# Designing a minibinder against a bacterial acylphosphatase

The target was a bacterial acylphosphatase: MPTIATRRYLISGMVQGVGFRWFTQAEGNRLGVSGWVRNLPSGQVEAVARGTASQLDAFESMLRQGPDGAFVTDLHFSENSDDLTGLTSFEIRS

The starting design was an 84-residue minibinder: MRRRGGGGDERIERELARLYEEREELNKEADYVYYRQMEARRMYREGLITEEEYRALKRMLSNEMRDVHEELERVQRRIDEARR

Co-folded model of the target and the binder:
Amino acid sequence: MPTIATRRYLISGMVQGVGFRWFTQAEGNRLGVSGWVRNLPSGQVEAVARGTASQLDAFESMLRQGPDGAFVTDLHFSENSDDLTGLTSFEIRS
Amino acid sequence: MRRRGGGGDERIERELARLYEEREELNKEADYVYYRQMEARRMYREGLITEEEYRALKRMLSNEMRDVHEELERVQRRIDEARR
């Protein structure tokens, strides 16, 4: 059985106002990753994602690329203990 | 300089709160324009619109995105000034 993990991503750059949240939702759902994404007042985008390591690696690769018009300068992630039990899809919050 | 009227800090914080809300509304507008760009591309790929219609939509949506980004830049400058 594959191990399920949760990761929190902080994405910096020209990432707000470029469709990043919509892109992230679409890619998360396509890859079978559940979680959520939101804009932060800092100008960063925050995402919390749950899936297998393989799913999360693919998801992270898409976040580093971003949608056309975005420019990702930095992406940090950490293991996250947030309980996403019950989420079956990827959503935009705020 | 002396402590007079502690309302200055609260006024700055309220101004920042309004500016952050305005920025988020513009960010939502930009996300929606992006969604429409993706839908136009899908419609073209699925043969639902002609190439000429697609080109017109792309140009219109590109202009809308540029306008939103200009507004976002103005709001960001106001945020930066208020935090100074």
């Amino acid at each position: 059985m594959p191990t399920i993990a949760t990761r929190r991503y902080l994405i910096s750059g020209m990432v707000q106002g470029v469709g990043f949240r919509w892109f992230t939702q679409a890619e998360g759902n396509r890859l079978g990753v559940s979680g959520w994404v939101r804009n932060l007042p800092s100008g960063q985008v925050e995402a919390v994602a749950r899936g297998t390591a393989s799913q999360l690696d693919a998801f992270e690769s898409m976040l580093r690329q971003g949608p056309d018009g975005a420019f990702v300068t930095d992406l940090h992630f950490s293991e996250n203990s947030d309980d996403l039990t019950g989420l079956t899809s990827f959503e935009i919050r705020s | 300089m002396r402590r007079r009227g502690g309302g200055g800090d609260e006024r700055i914080e309220r101004e920042l709160a309004r500016l952050y809300e305005e920025r988020e509304e513009l960010n939502k507008e930009a996300d929606y324009v992006y969604y429409r760009q993706m839908e136009a591309r899908r419609m073209y790929r699925e043969g639902l619109i002609t190439e000429e219609e697609y080109r017109a939509l792309k140009r219109m949506l590109s202009n809308e995105m540029r306008d939103v980004h200009e507004e976002l830049e103005r709001v960001q400058r106001r945020i930066d000034e208020a935090r100074r």

Every structure and binding outcome here comes from prediction, and nothing was measured.

## The face of the first helix

The first variant, E24L/Y34L, was predicted to bind more weakly than the starting design. On the binder's first helix, E24 had formed a salt bridge with the target's R21, while Y34 lay against the target's G19 and P67. Leucine offers neither a charge nor a flat ring, so either change could have hurt. The variant could not be placed reliably on the target.

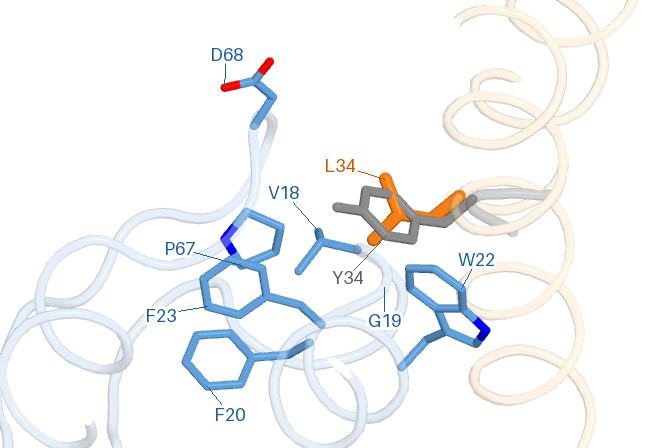
Y34L laid onto the earlier pose near the target's G19, W22 and P67, with the old side chain gray, the new one orange and target residues blue. Only one of the repeated predictions is pictured each time, with dashes for its possible hydrogen bonds; the description keeps to bonds found in a majority of the models.

R23K/E24R gave a predicted loss against the parent, the best design so far. The binder's R23 had donated a hydrogen bond to the backbone of the target's P41, and the shorter lysine may not reproduce it. E24R also put a positive charge where an acid had paired with the target's R21. Repulsion is plausible, but no trustworthy complex emerged to show it.

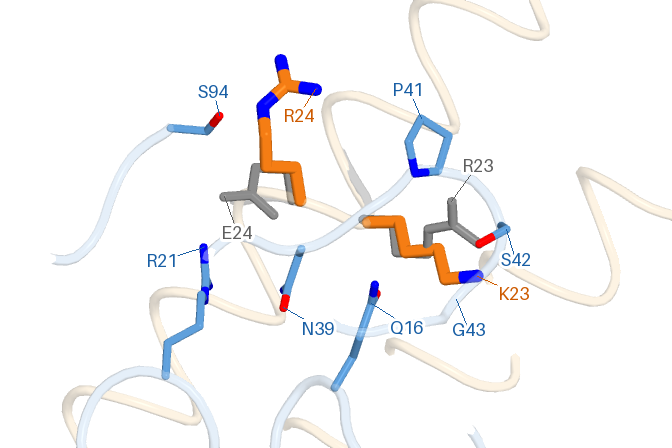
R23K/E24R laid onto the earlier pose, with the target's Q16, R21, N39 and P41.

R23Y/Y34L/R41V underperformed in silico. It replaced both the arginine bonded to the target's P41 and the ring resting on its G19 and P67. The binder's R41 had only grazed the target's D68, making it the least obvious suspect, though the uncertain binding geometry left the cause open.

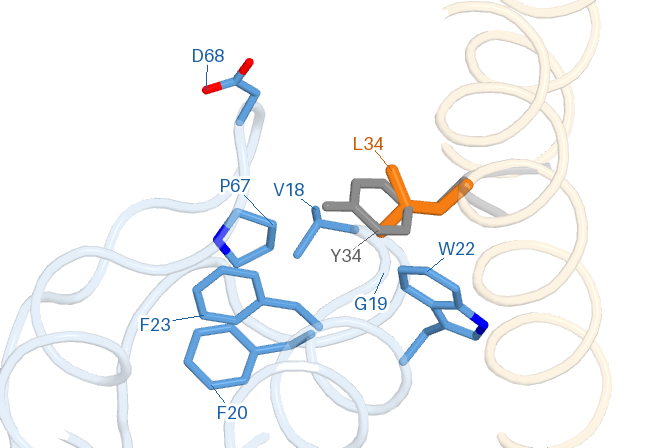
Y34L from the triple variant, laid onto the earlier pose beside the target's G19, F23 and P67.

Y20F/Y34R was expected to reduce affinity. The binder's Y20, which just brushed the target's P41, lost only a hydroxyl. The larger chemical shift was at position 34, where a flexible, charged arginine seems a poor substitute for a ring lying on glycine and proline. Again, the model settled on no clear complex.

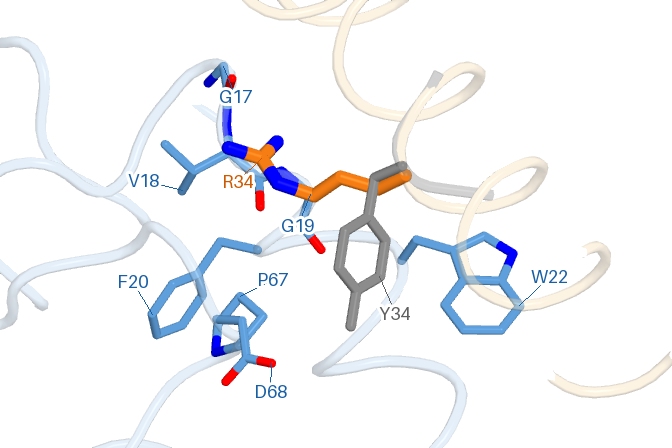
Y34R laid onto the earlier pose among the target's G19, W22, P67 and D68.

E24N/Y34S was predicted to be damaging, and its placement was unreliable. Asparagine cannot preserve the salt bridge to the target's R21, and serine is probably too small to cover its G19 and P67. Either could account for the result.

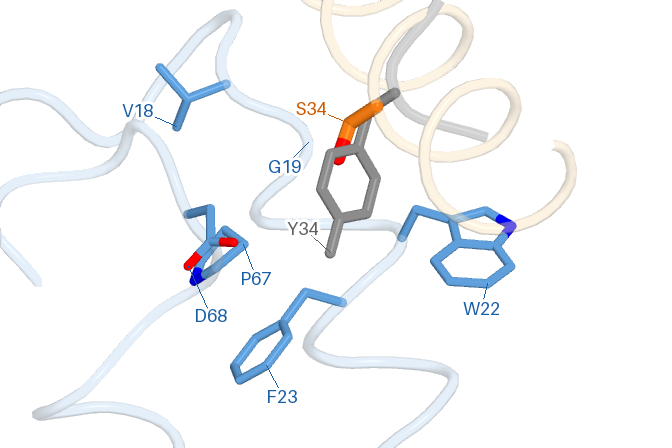
Y34S laid onto the earlier pose, facing the target's G19, W22 and P67.

## Both helices and the target's loops

V68A, on the binder's second helix, produced a predicted gain and became the parent. Neither valine nor alanine made lasting contact with the target, although the binder's D31 now lay against the target's G19. Alanine favors helices and takes up less room, so it may have let the binder settle differently. The contacts alone do not explain the gain.

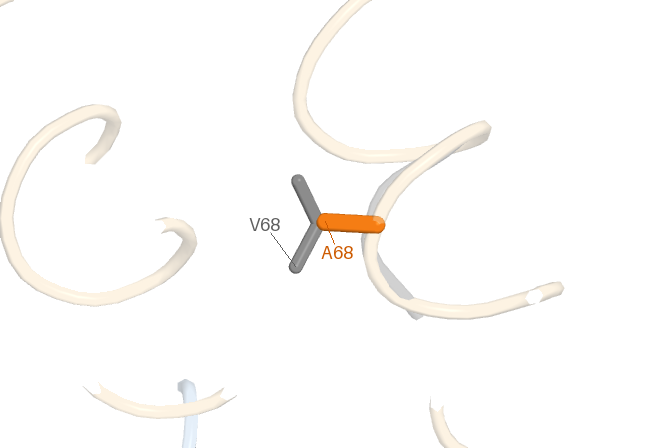
V68A, with no target residue close enough to be drawn.

N27H/Y34W was predicted to bind more weakly than this new parent. The binder's Y34 had been touching the target's G19, W22 and P67. Tryptophan kept these, spread onto V18 and F23, and hydrogen-bonded to the backbone of V18 and D68. Histidine at binder position 27 kept asparagine's hydrogen bond to the target's Q16 but lost the one to the G17 backbone. That loss may have mattered, or the bigger ring may have fitted awkwardly. A broader contact surface did not guarantee a better prediction.

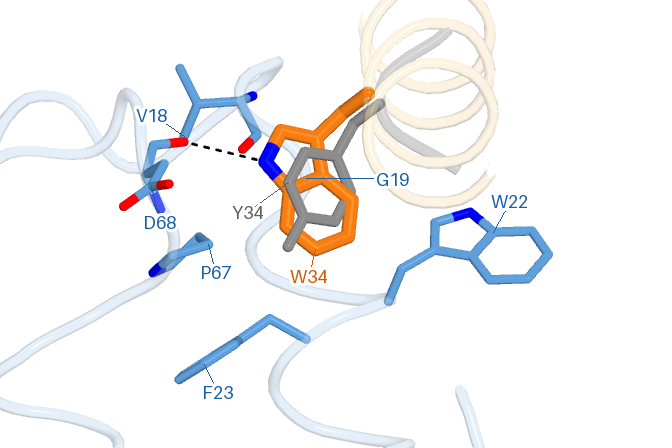
Y34W beside the target's V18, G19, W22, F23, P67 and D68.

With E24Y/Y34H came a large predicted loss and no dependable model of the complex. The binder's E24 had been pairing with the target's R21 and hydrogen-bonding to its N39, and tyrosine removed the charge. Histidine kept a ring at position 34, but a smaller, more polar one that may suit the target's W22 and P67 less well.

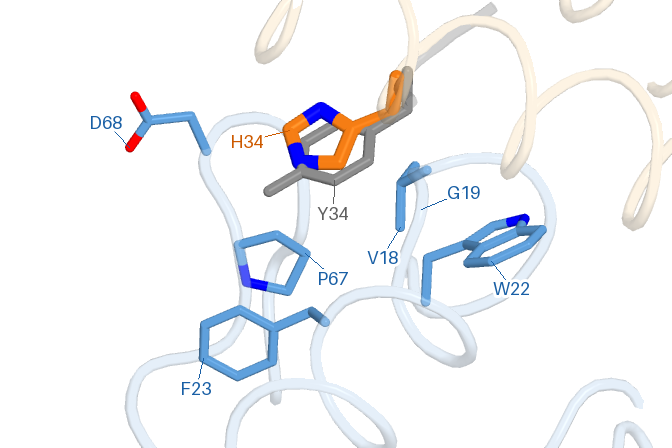
Y34H laid onto the earlier pose near the target's G19, W22 and P67.

R23Y/M65Y underperformed badly in silico. It replaced the arginine that bonded to the backbone of the target's P41, and put a rigid ring where the binder's flexible M65 had skimmed the target's G17. A lost bond or crowding could be responsible, but the binding mode was too uncertain to tell.

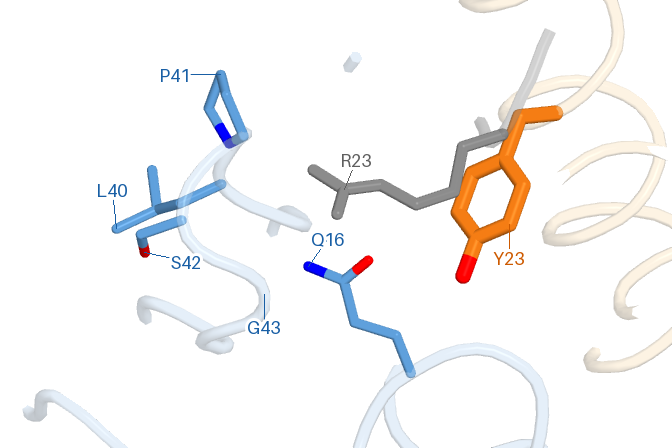
R23Y near the target's Q16, L40, P41 and S42.

Y35M/H69T/L72W was predicted to bind much more tightly, and all three changes were carried forward. The binder's M35 rested on the target's W22, as tyrosine had, and T69 preserved histidine's hydrogen bond to the G17 backbone. The novelty was at position 72: leucine had made no sustained contact, whereas tryptophan lay across the target's M14, Q16 and G17. Its broad ring plausibly suits this loop, where glycine leaves the backbone exposed.

The rest of the interface shifted too. The binder's A30 and M65 met the target's V18, and its D31 pressed against R21. Meanwhile, the binder's E24 lost its bond to the target's N39, and N27 no longer nestled against Q16 and G17. This variant alone could not divide the credit among its changes.

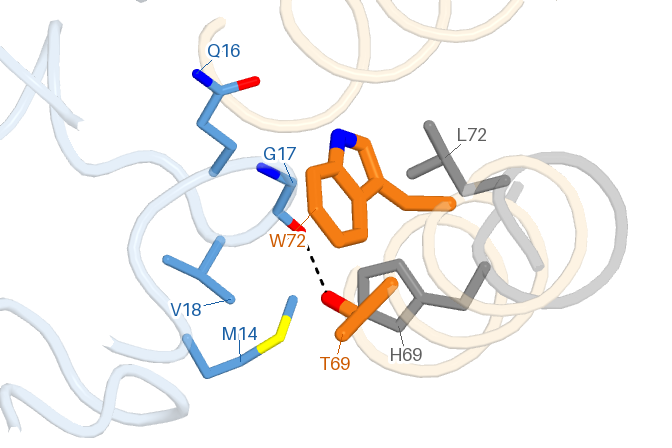
H69T and L72W alongside the target's M14, Q16, G17 and V18.

## The rim and outlying positions

K28D/E71A was predicted to be advantageous and became the parent. The binder's K28 had sat at the fringe of the target's R21, positive beside positive, and aspartate turned that encounter into a salt bridge. This is the likelier explanation, since binder position 71 stayed clear of the target with either residue, but the changes were not tested separately.

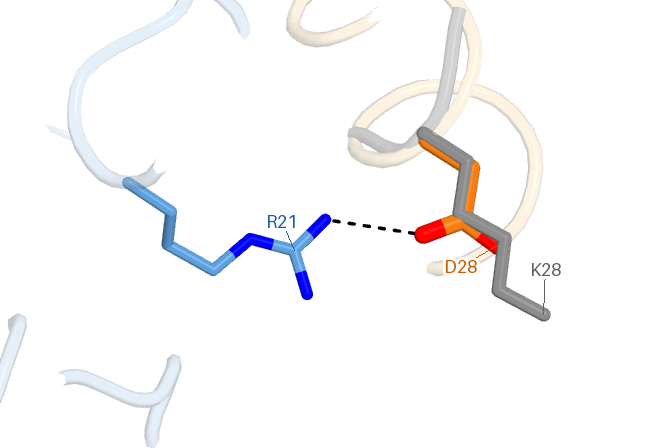
K28D next to the target's R21.

E21R/E73L left predicted binding about the same, so the parent was retained. Binder position 21 did not engage the target with either charge. At position 73, leucine touched the target's M14 just as glutamate had, suggesting that the glutamate's carbon chain already served the purpose.

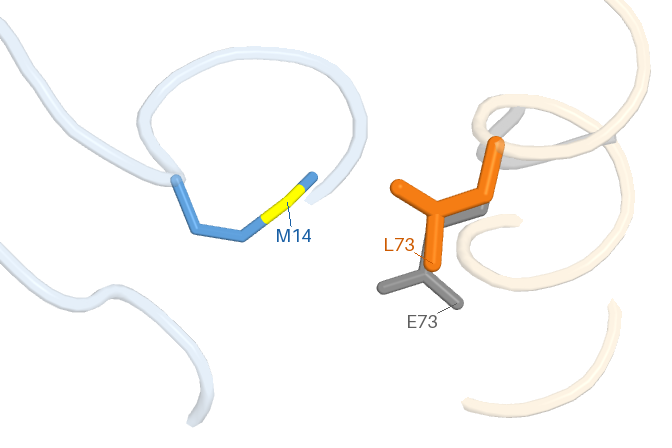
E73L next to the target's M14.

R45E/E52A was predicted to be tolerated, with no gain to carry forward. Neither binder position held a contact with the target before or after, which probably explains why reversing one charge and removing another mattered so little.

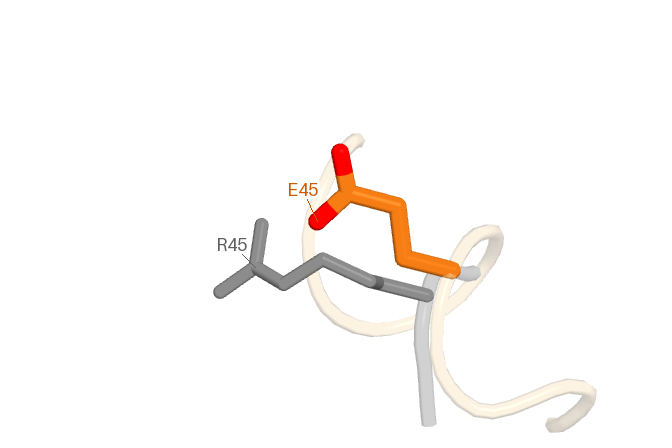
R45E, with no target residue within drawing range.

W72L was expected to reduce affinity sharply. Restoring the original leucine removed the ring that covered the target's M14, Q16 and G17, and the binder no longer found a convincing position. As a lone change, it showed that this parent depended on W72, and it supported the idea that tryptophan had contributed to the earlier three-change gain.

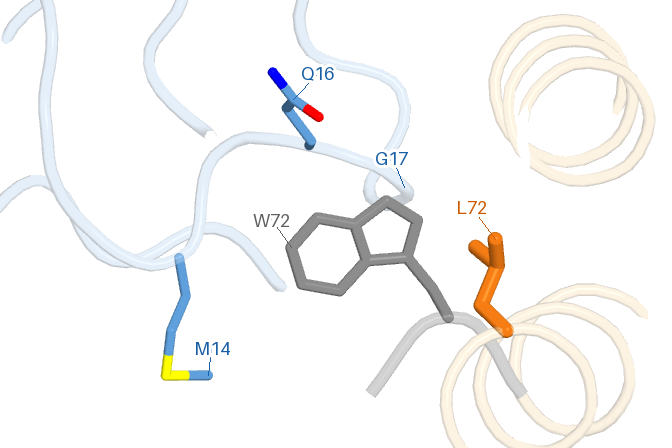
W72L facing the target's M14, Q16 and G17.

E64Q made no appreciable difference in silico and was not kept. Although next in sequence to the binder's M65, which touched the target's V18, position 64 did not engage the target as either acid or amide.

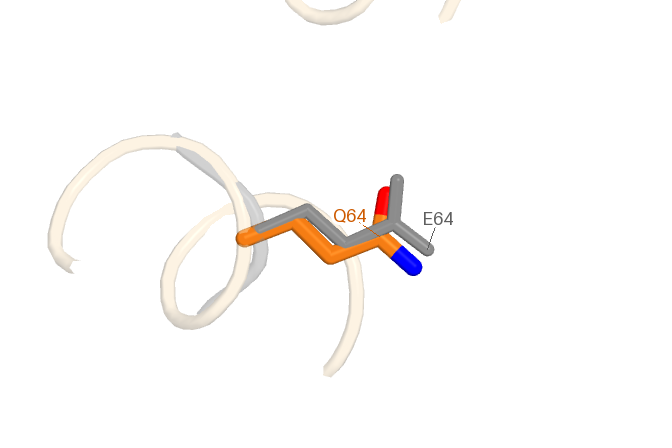
E64Q, with no target residue near enough to appear.

For D9R/E10R, predicted affinity was essentially unchanged, and the parent stayed. Both positions lie early in the binder's first helix and made no persistent contact with the target. Turning these acids into arginines suggested that charge mattered little away from the binding site.

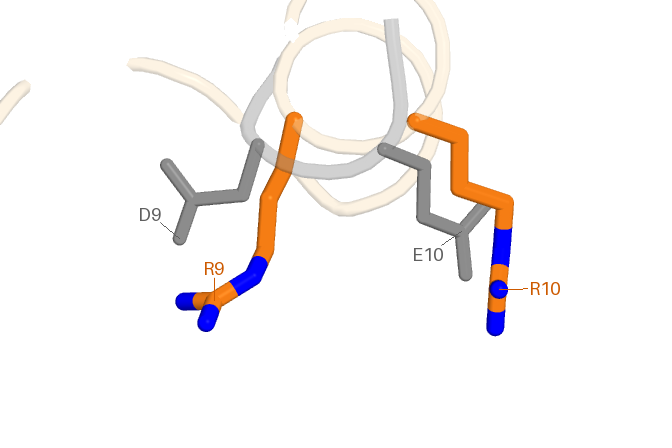
D9R/E10R, with no target residue close enough to show.

## The middle of the interface

D31Y/T69Y/W72Y was predicted to be severely damaging. The binder's D31 had lain against the target's R21 and W22 while forming a salt bridge with R21. T69 had bonded to the target's G17 backbone, and W72 had covered the adjoining loop. Tyrosine is uncharged, much bulkier than aspartate or threonine, and smaller than tryptophan, so any of these roles could have suffered. No credible complex remained to distinguish them.

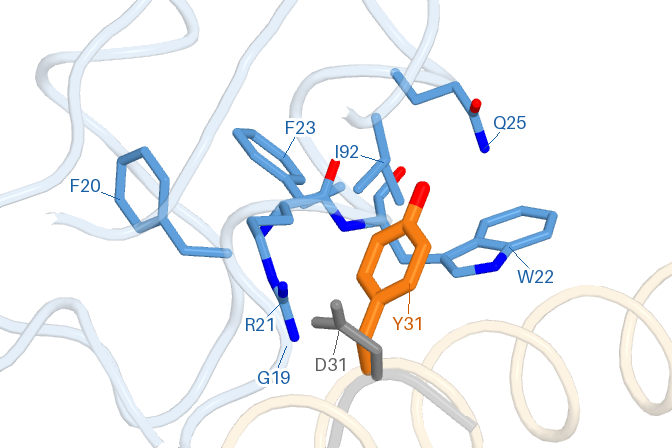
D31Y laid onto the earlier pose among the target's G19, F20, R21 and W22.

Y20E/D31S brought a large predicted loss, with the binder's placement unresolved. Its Y20 had made only glancing contact with the target's P41, so suspicion falls mainly on losing the salt bridge from D31 to the target's R21. Both small serine and bulky tyrosine at position 31 had now accompanied large losses, consistent with a need for the charge, though neither was tried alone.

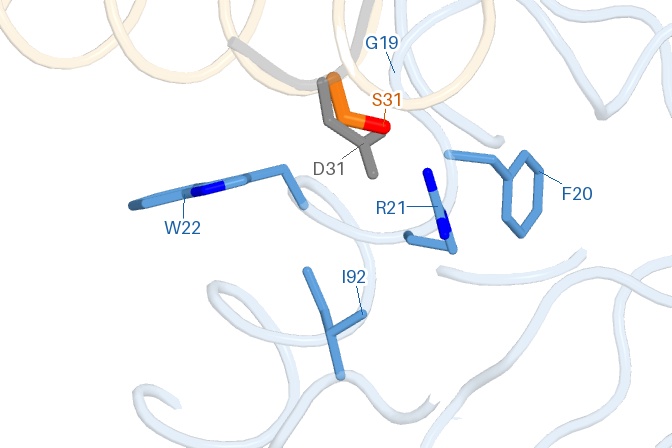
D31S laid onto the earlier pose near the target's G19, R21 and W22.

Y34I/M65W/W72N was predicted to bind far more weakly. The binder's Y34 had spanned the target's G19, W22, F23 and P67, whereas isoleucine reached only V18 and G19. At binder position 65, tryptophan touched the target's G17 instead of V18, and N72 fell out of contact.

The binder's N27 gained contact with the target's G17, and D31 shifted toward G19, bonding to its backbone while ceasing to press against R21. However, the binder's A30 left V18, and T69 lost its bond to G17. A new tryptophan apparently could not make up for removing the rings at 34 and 72.

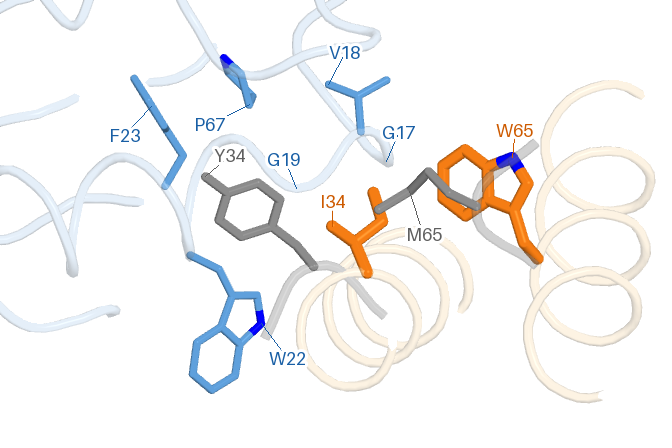
Y34I and M65W with the target's G17, V18, G19, W22, F23 and P67.

## What this target wants from a binder

The best design overall carried K28D/Y35M/V68A/H69T/E71A/L72W. It far outperformed the starting design in silico, and its interface was predicted with confidence.

Its sequence was: MRRRGGGGDERIERELARLYEEREELNDEADYVYMRQMEARRMYREGLITEEEYRALKRMLSNEMRDATEAWERVQRRIDEARR

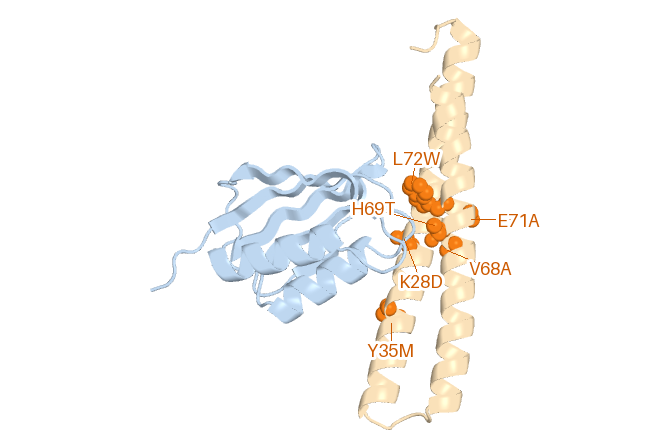
The final complex, with the target pale blue, the binder pale orange and side chains that differ from the start as orange spheres.

The predictions favor an aromatic ring on each binder helix. The firmest evidence is for tryptophan at 72, covering the target's M14, Q16 and G17. Tyrosine at 34 covered the target's G19, W22, F23 and P67, and every variant replacing it fared worse, although each carried other changes. Nonpolar binder residues filled in around these rings: A30 against the target's G17 and V18, M65 against V18, M35 against W22, and M38 against W22 and A26.

The predictions also favor acids facing the target's R21, here at binder positions 28 and 31, along with hydrogen-bonding side chains that reach exposed backbone. The binder's N27 and T69 bonded to the target's G17, N27 also to Q16, and R23 to P41. Histidine made the bond from position 69 as well. Away from the contacts, alanine was preferred to valine at 68, for reasons that remained unclear.

The changes to avoid, by these predictions, are shrinking the ring at 72, replacing Y34 or R23, and removing acids or adding positive charge near the target's R21. Altering charges far from the interface offered no predicted benefit.